Engineer: The target is a peptide carrier protein from Streptomyces. Our nanobody's site spans its N-terminal segment and a neighboring helical surface with acidic and hydrophobic patches.

Target: MAHPGSDPITLEELENWLIARVGEYVPDLEEAVDPHQELGEYGLDSVAVVAFTADVEDWLGVQVEPTAVWDHPTIAQLAKFLLEGRDQAGTA

Starting nanobody: EVQLVESGGGLVQPGGSLTLSCAASGFTVSENYMAWYRQAPGKKRELVAGISRSGNTKYMDSVKGRFTISRDNAKNSVYLQMNSLRAEDTAVYYCAALIATEEGIERYWGQGTLVTVSS

In silico complex, binder last:
Amino acid sequence: MAHPGSDPITLEELENWLIARVGEYVPDLEEAVDPHQELGEYGLDSVAVVAFTADVEDWLGVQVEPTAVWDHPTIAQLAKFLLEGRDQAGTA
Amino acid sequence: EVQLVESGGGLVQPGGSLTLSCAASGFTVSENYMAWYRQAPGKKRELVAGISRSGNTKYMDSVKGRFTISRDNAKNSVYLQMNSLRAEDTAVYYCAALIATEEGIERYWGQGTLVTVSS
């Protein structure tokens, strides 16, 4: 067995991570975030969305423009975008 | 090649302390999300602590105030200071790095270091 020490982040794992981060910005929301429901319906305003995307970029190491949530407004869409559409985000 | 090498695990009594170290090579620690995970027998591997590219830290609730993640960019290393250890902290601890690749985000693991908290 050469190096068993890596695996790709799956779409499901990224979705779950993003859901937990949303909870940081909607602290009185105790129910699970549905990855197919638009994030704006959970009370994330535009200021919180900007902070959320900056936080995602800081933690995941991929460049995330603030508009990404408006263009991909559900956790499922955003996670897919981050894994597929942002692989050239300039991280070296 | 990316490598993560953990050290510092061992047997310790409840209430004791340990410092885990993770020496990284093949990438720059400060440019990537670094984390410690742990896996107890029969349980899923769980995130214990993380440190972001800008140095922000986050901890699972049960270790807040007892564990501290840190890094030394000059040594390309990450540390987990574990204080006030409890039997429930017994696990294999893994250093991990999330690194963006052309296919997505790859998570690299060290081989793990065993921490046993027992009286």
């Amino acid at each position: 067995m050469a190096h068993p020490g890596s695996d790709p982040i799956t779409l499901e794992e990224l979705e779950n991570w993003l859901i937990a981060r949303v909870g940081e910005y909607v602290p009185d929301l105790e129910e699970a975030v549905d990855p197919h429901q638009e994030l704006g319906e959970y009370g994330l305003d535009s200021v919180a969305v900007v902070a959320f995307t900056a936080d995602v970029e800081d933690w995941l190491g991929v460049q995330v423009e603030p508009t990404a949530v408006w263009d991909h407004p559900t956790i499922a869409q955003l996670a897919k975008f981050l894994l597929e559409g942002r692989d050239q985000a300039g991280t070296a | 090649e990316v490598q993560l090498v953990e050290s510092g695990g061992g047997l310790v009594q409840p209430g004791g302390s340990l410092t885990l170290s993770c020496a990284a090579s093949g990438f720059t620690v400060s440019e990537n999300y670094m984390a410690w995970y742990r896996q107890a027998p029969g349980k899923k591997r769980e995130l214990v602590a993380g440190i972001s590219r800008s140095g922000n830290t986050k901890y699972m609730d049960s270790v807040k105030g007892r564990f501290t993640i840190s890094r030394d960019n000059a040594k390309n290393s990450v540390y987990l200071q574990m204080n006030s250890l409890r039997a429930e902290d017994t696990a294999v601890y893994y250093c991990a790095a999330l690194i963006a690749t052309e296919e997505g985000i790859e998570r690299y693991w060290g081989q793990g270091t065993l921490v046993t908290v027992s009286s």

Analyst: Every structure and binding effect here comes from computation, not experiment. Numbering runs sequentially along each chain, without an antibody scheme.

Engineer: What does I105->W do in CDR3?

Analyst: I105 makes a backbone hydrogen bond with target I9 and nestles against I9, L60 and L83. The modelled interaction gets much weaker, so the start remains the parent, the design we build on. The variant has no reliable pose; tryptophan is probably too bulky here.

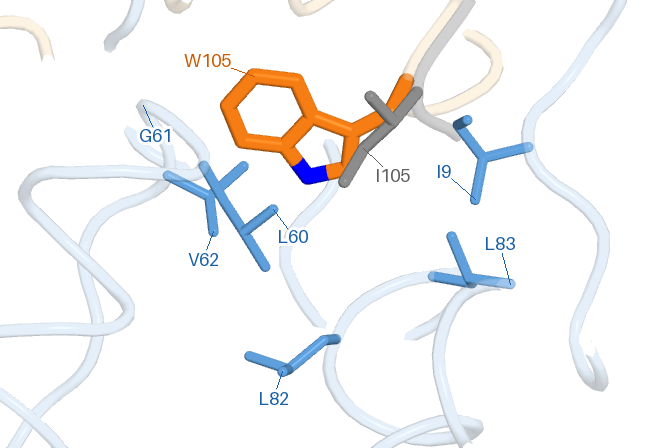
I105->W overlaid on the parent's pose, with the old side chain gray, the new one orange, and target residues including I9, L60 and L83 blue. Each close-up shows one of several predicted models, with close polar atoms joined by dashes; the text follows the consensus of the predictions, so the two can differ.

Engineer: And I105->R?

Analyst: Replacing the same isoleucine is again predicted to be strongly deleterious, and I105 stays. No dependable pose emerges, plausibly because a long, charged side chain suits this hydrophobic patch poorly.

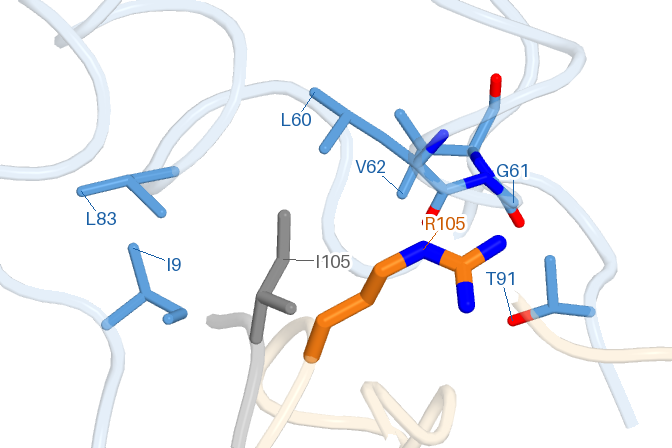
I105->R overlaid on the parent's pose, near target I9, L60 and L83.

Engineer: What about G50->E + S52->R in CDR2?

Analyst: G50 grazes target W59, while S52 touches W59 and hydrogen-bonds to target D58. The pair is predicted to be neutral and is dropped. E50 finds no steady partner. R52 forms a salt bridge with target D55 but approaches the positive R21, and binder N56 loses its bond to D58. Gains and losses may cancel.

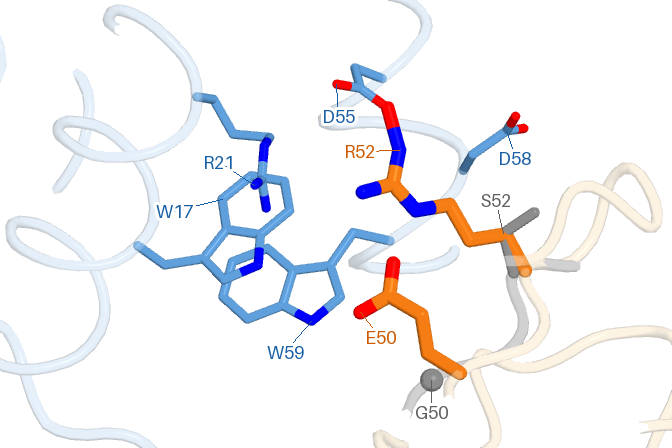
G50->E + S52->R with target R21, D55, D58 and W59.

Engineer: How does Y33->F + E102->S fare?

Analyst: Y33, in CDR1, rests on target W59; E102, in CDR3, has no stable contact. The modelled interaction gets stronger, making this the parent. F33 still meets W59, and S102 brushes target D87. Shedding a hydroxyl or a negative charge near an acid could help, but neither mutation can be credited alone.

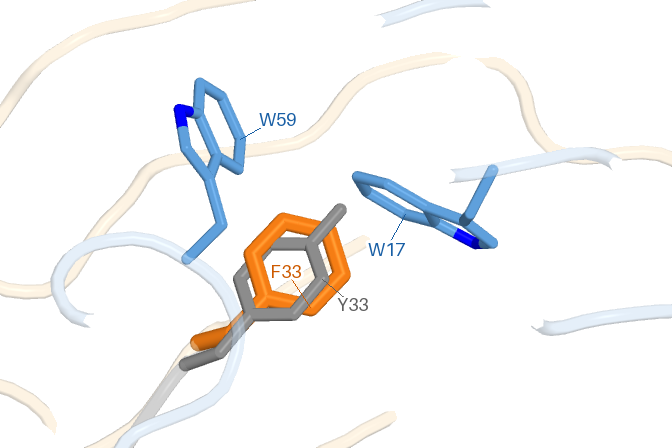
Y33->F beside target W17 and W59.

Engineer: What happens with K58->N + E103->D?

Analyst: Binder K58 lies against target W59, near the like-charged R21, and binder E103 skims target L83. Predicted binding is essentially unchanged, so the parent stays. N58 avoids the charge pairing, but both new residues keep the other contacts, which may be why little changes.

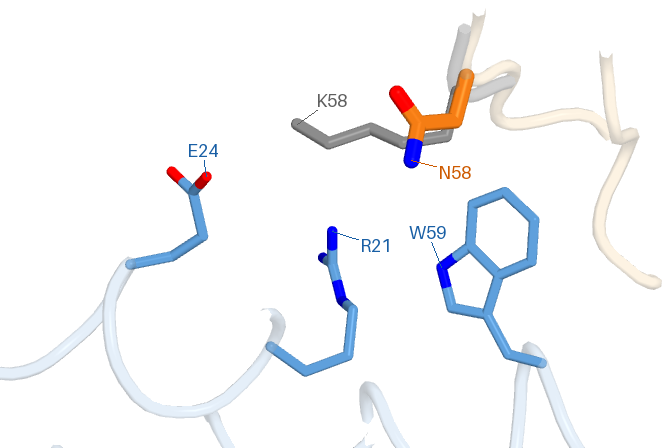
K58->N with target R21, E24 and W59.

Engineer: And E106->Y in CDR3?

Analyst: E106 lies along target S6, D7 and P8, hydrogen-bonding to S6 and the D7 backbone. This mutation is predicted to be beneficial and is kept. Y106 sits against target H3, S6 and P8. Binder E103 and Y108 gain hydrogen bonds to H3, though G104 loses one to target R86. Removing an acid beside D7 may matter as much as adding the ring.

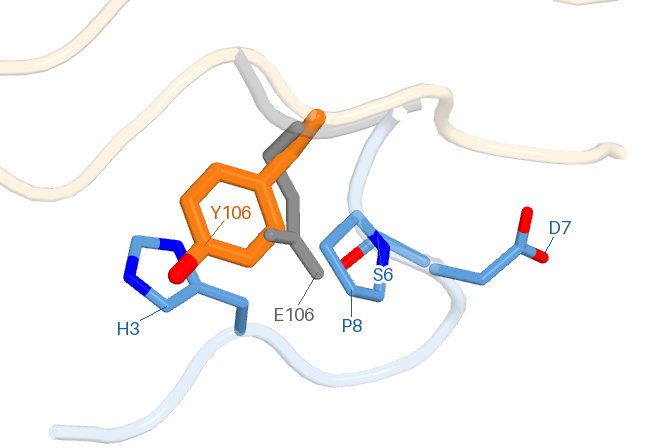
E106->Y with target H3, S6, D7 and P8.

Engineer: What does S54->R do in CDR2?

Analyst: S54 hydrogen-bonds to target D58 through both backbone and side chain. With arginine the modelled interaction gets stronger, and it joins the parent. R54 keeps the backbone bond and leans on D58, while binder R53 gains another backbone bond to that aspartate. Positive charge probably suits this acidic patch.

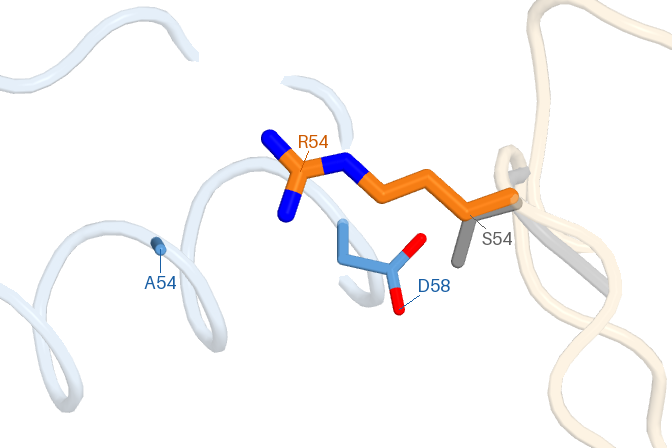
S54->R near target A54 and D58.

Engineer: How about G104->N?

Analyst: This CDR3 glycine only brushes target L83 and R86. The change is predicted to be deleterious, so glycine stays. N104 makes only glancing contacts. Binder I105 gains packing against target L60, but binder L98 loses target I9, and T101 and E103 lose target H3. The loop may need glycine's flexibility.

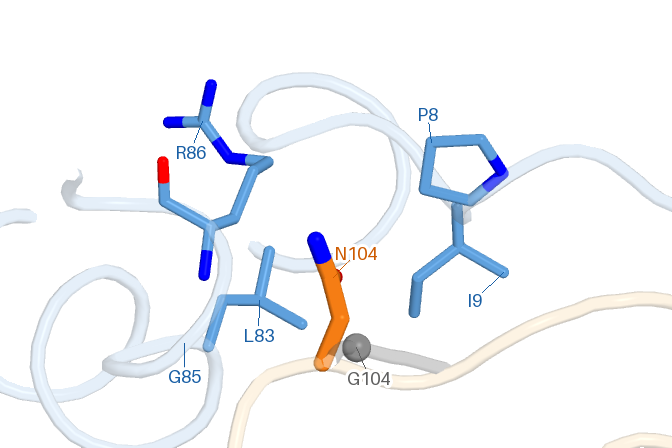
G104->N among target P8, I9, L83 and R86.

Engineer: And S102->N?

Analyst: S102 lightly touches target D87. The round is predicted to be neutral, leaving the parent in place. Asparagine makes the same faint contact, suggesting a peripheral position.

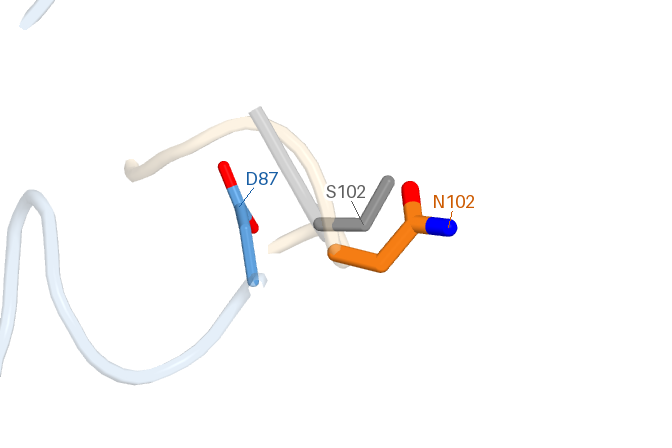
S102->N beside target D87.

Engineer: What comes of F33->A + N56->R?

Analyst: Both old residues contact target W59, and N56, in CDR2, also hydrogen-bonds to target D58. The modelled interaction gets stronger, and both mutations carry forward. A33 still reaches W59, R56 forms salt bridges with target D55 and D58, and binder I105 gains contact with target L60. The bridges are a plausible cause, though the round doesn't separate the mutations.

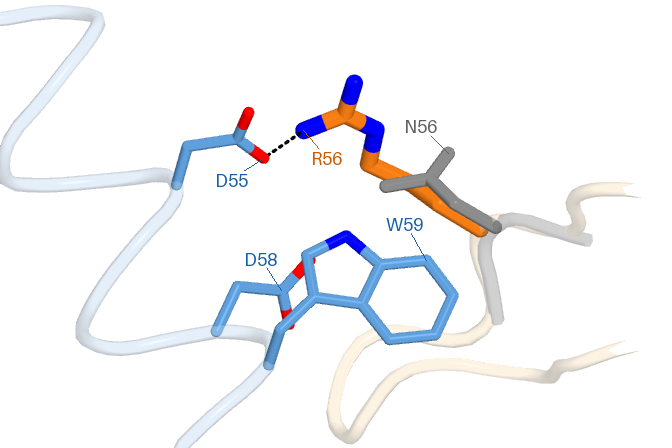
N56->R with target D55, D58 and W59.

Engineer: What about R53->W + Y106->K?

Analyst: R53 hydrogen-bonds to the target's E57 backbone and to D58, and touches G61; Y106 covers target H3, S6 and P8. A large loss in binding is predicted, and the pair is discarded. W53 keeps only part of the D58 contact and loses E57 and G61. K106 makes little contact, and the binder's hydrogen bonds to target H3 and R86 disappear. Either mutation could be responsible.

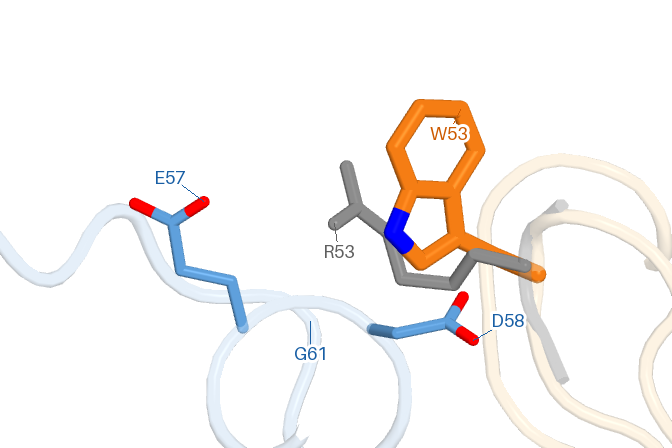
R53->W with target E57, D58 and G61.

Engineer: And S52->I alone?

Analyst: S52 hydrogen-bonds to target D58 and sits against D58 and W59. The modelled interaction gets far weaker, so serine stays. Isoleucine retains the packing but cannot make that bond, and binder R53 loses its bonds to target E57 and D58. The branched side chain probably displaces the loop.

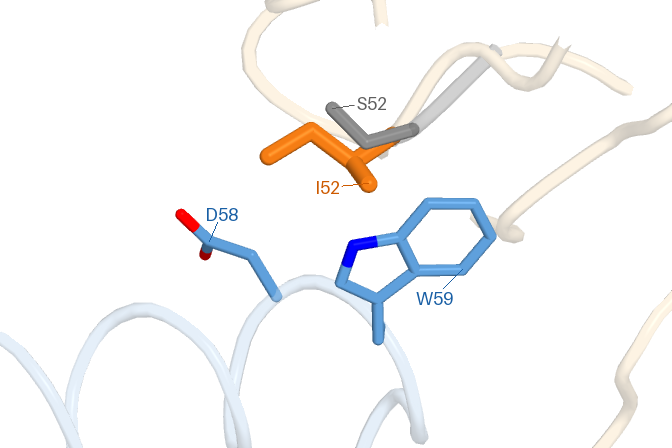
S52->I against target D58 and W59.

Engineer: How does S52->K + R53->K turn out?

Analyst: Both parent residues bond to target D58, with R53 also reaching E57 and G61. The pair is predicted to be strongly deleterious and is not kept. K52 gains a salt bridge to target D55 but loses the D58 hydrogen bond, while K53 keeps only backbone bonds. Since arginine at 52 is tolerated in an earlier pair, losing R53 may matter, although the parents differ.

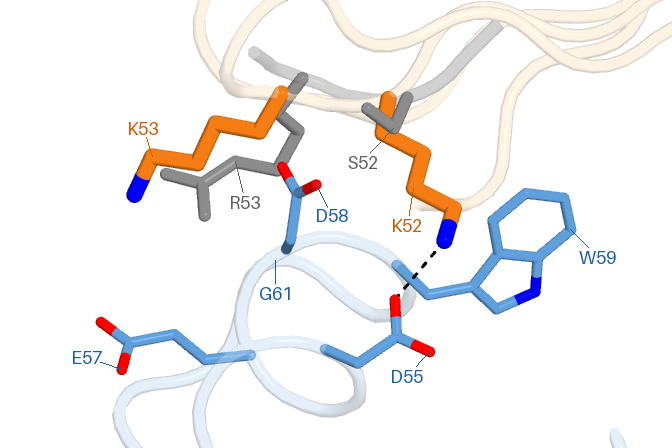
S52->K + R53->K with target D55, E57, D58 and G61.

Engineer: What does E103->Y + Y106->I do?

Analyst: E103 hydrogen-bonds to target H3, which Y106 contacts along with S6 and P8. The modelled interaction holds about level, and the parent stands. Y103 has no steady partner, I106 touches just P8, and binder Y108 loses its H3 bond. New contacts may compensate: binder R107 forms a salt bridge with target D7, and binder W109 meets target G5.

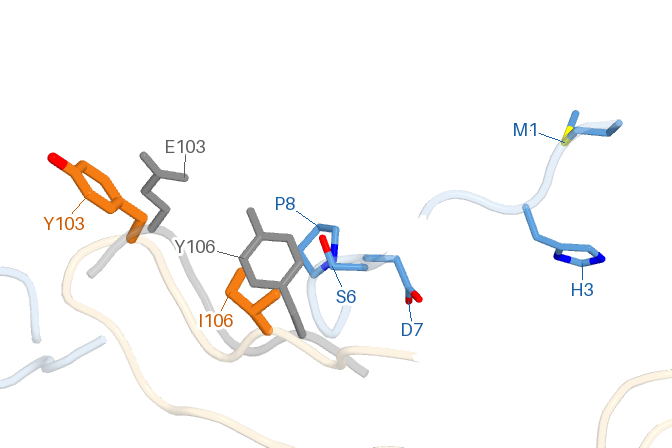
E103->Y + Y106->I near target H3, S6, D7 and P8.

Engineer: And Y106->R?

Analyst: Giving up the ring's contacts with target H3, S6 and P8 is predicted to be neutral, so tyrosine remains. R106 hydrogen-bonds to S6 and lies along D7 and P8, perhaps offsetting the H3 bonds lost by binder E103 and Y108. An aromatic residue seems optional here.

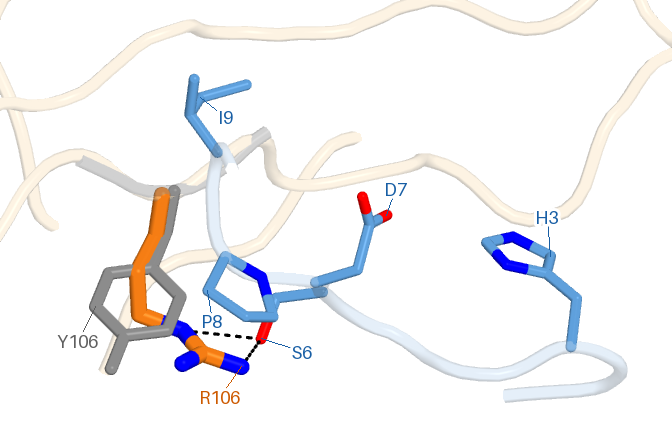
Y106->R with target H3, S6, D7 and P8.

Engineer: What about A33->G + Y106->I?

Analyst: A33 rests on target W59, and Y106 on target H3, S6 and P8. The modelled interaction gets weaker, so neither mutation is kept. G33 scarcely reaches W59, binder L98 loses target L60, and contacts around I106 shift as before. Because I106 also appears in a neutral pair, losing alanine's methyl is the likelier cause, though it isn't isolated.

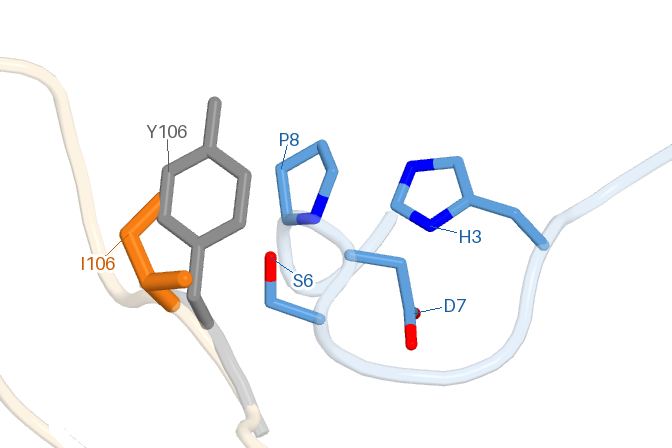
Y106->I beside target H3, S6, D7 and P8.

Engineer: Which design is best overall?

Analyst: The one carrying Y33->A + S54->R + N56->R + E102->S + E106->Y. Its predicted binding is far stronger than the start's, with moderate confidence in the modelled interface.

Its sequence: EVQLVESGGGLVQPGGSLTLSCAASGFTVSENAMAWYRQAPGKKRELVAGISRRGRTKYMDSVKGRFTISRDNAKNSVYLQMNSLRAEDTAVYYCAALIATSEGIYRYWGQGTLVTVSS

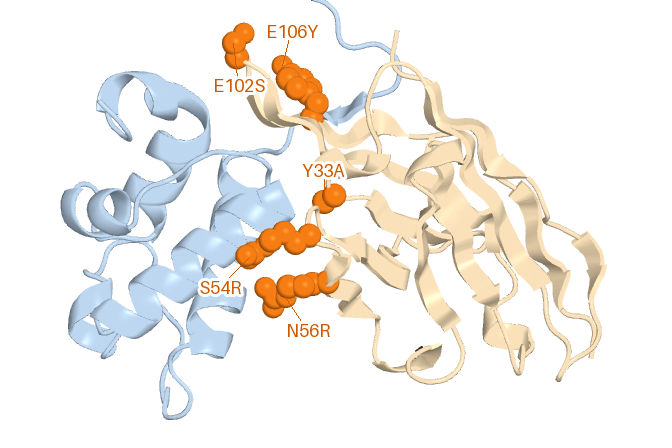
The whole final complex, with the target pale blue, the binder pale orange and side chains differing from the start as orange spheres.

Engineer: So what does this target want from a binder?

Analyst: The predictions favor two anchors. In CDR2, they favor a small hydrogen-bonding serine at 52 and arginines at 53, 54 and 56, facing the target's acidic D55, E57 and D58 stretch. Nearby, alanine at binder 33 suffices to touch target W59.

In CDR3, they favor isoleucine at 105 against target I9, L60 and L83, with glycine at 104. The backbones of binder I105, R107 and framework W109 pair with target I9, D7 and G5. Binder 106 does better with tyrosine than glutamate and also accepts arginine, while 102 and 103 appear tolerant.

They disfavor tryptophan or arginine at binder 105, isoleucine at 52 and asparagine at 104. Paired mutations also caution, less firmly, against replacing R53 or trimming position 33 to glycine.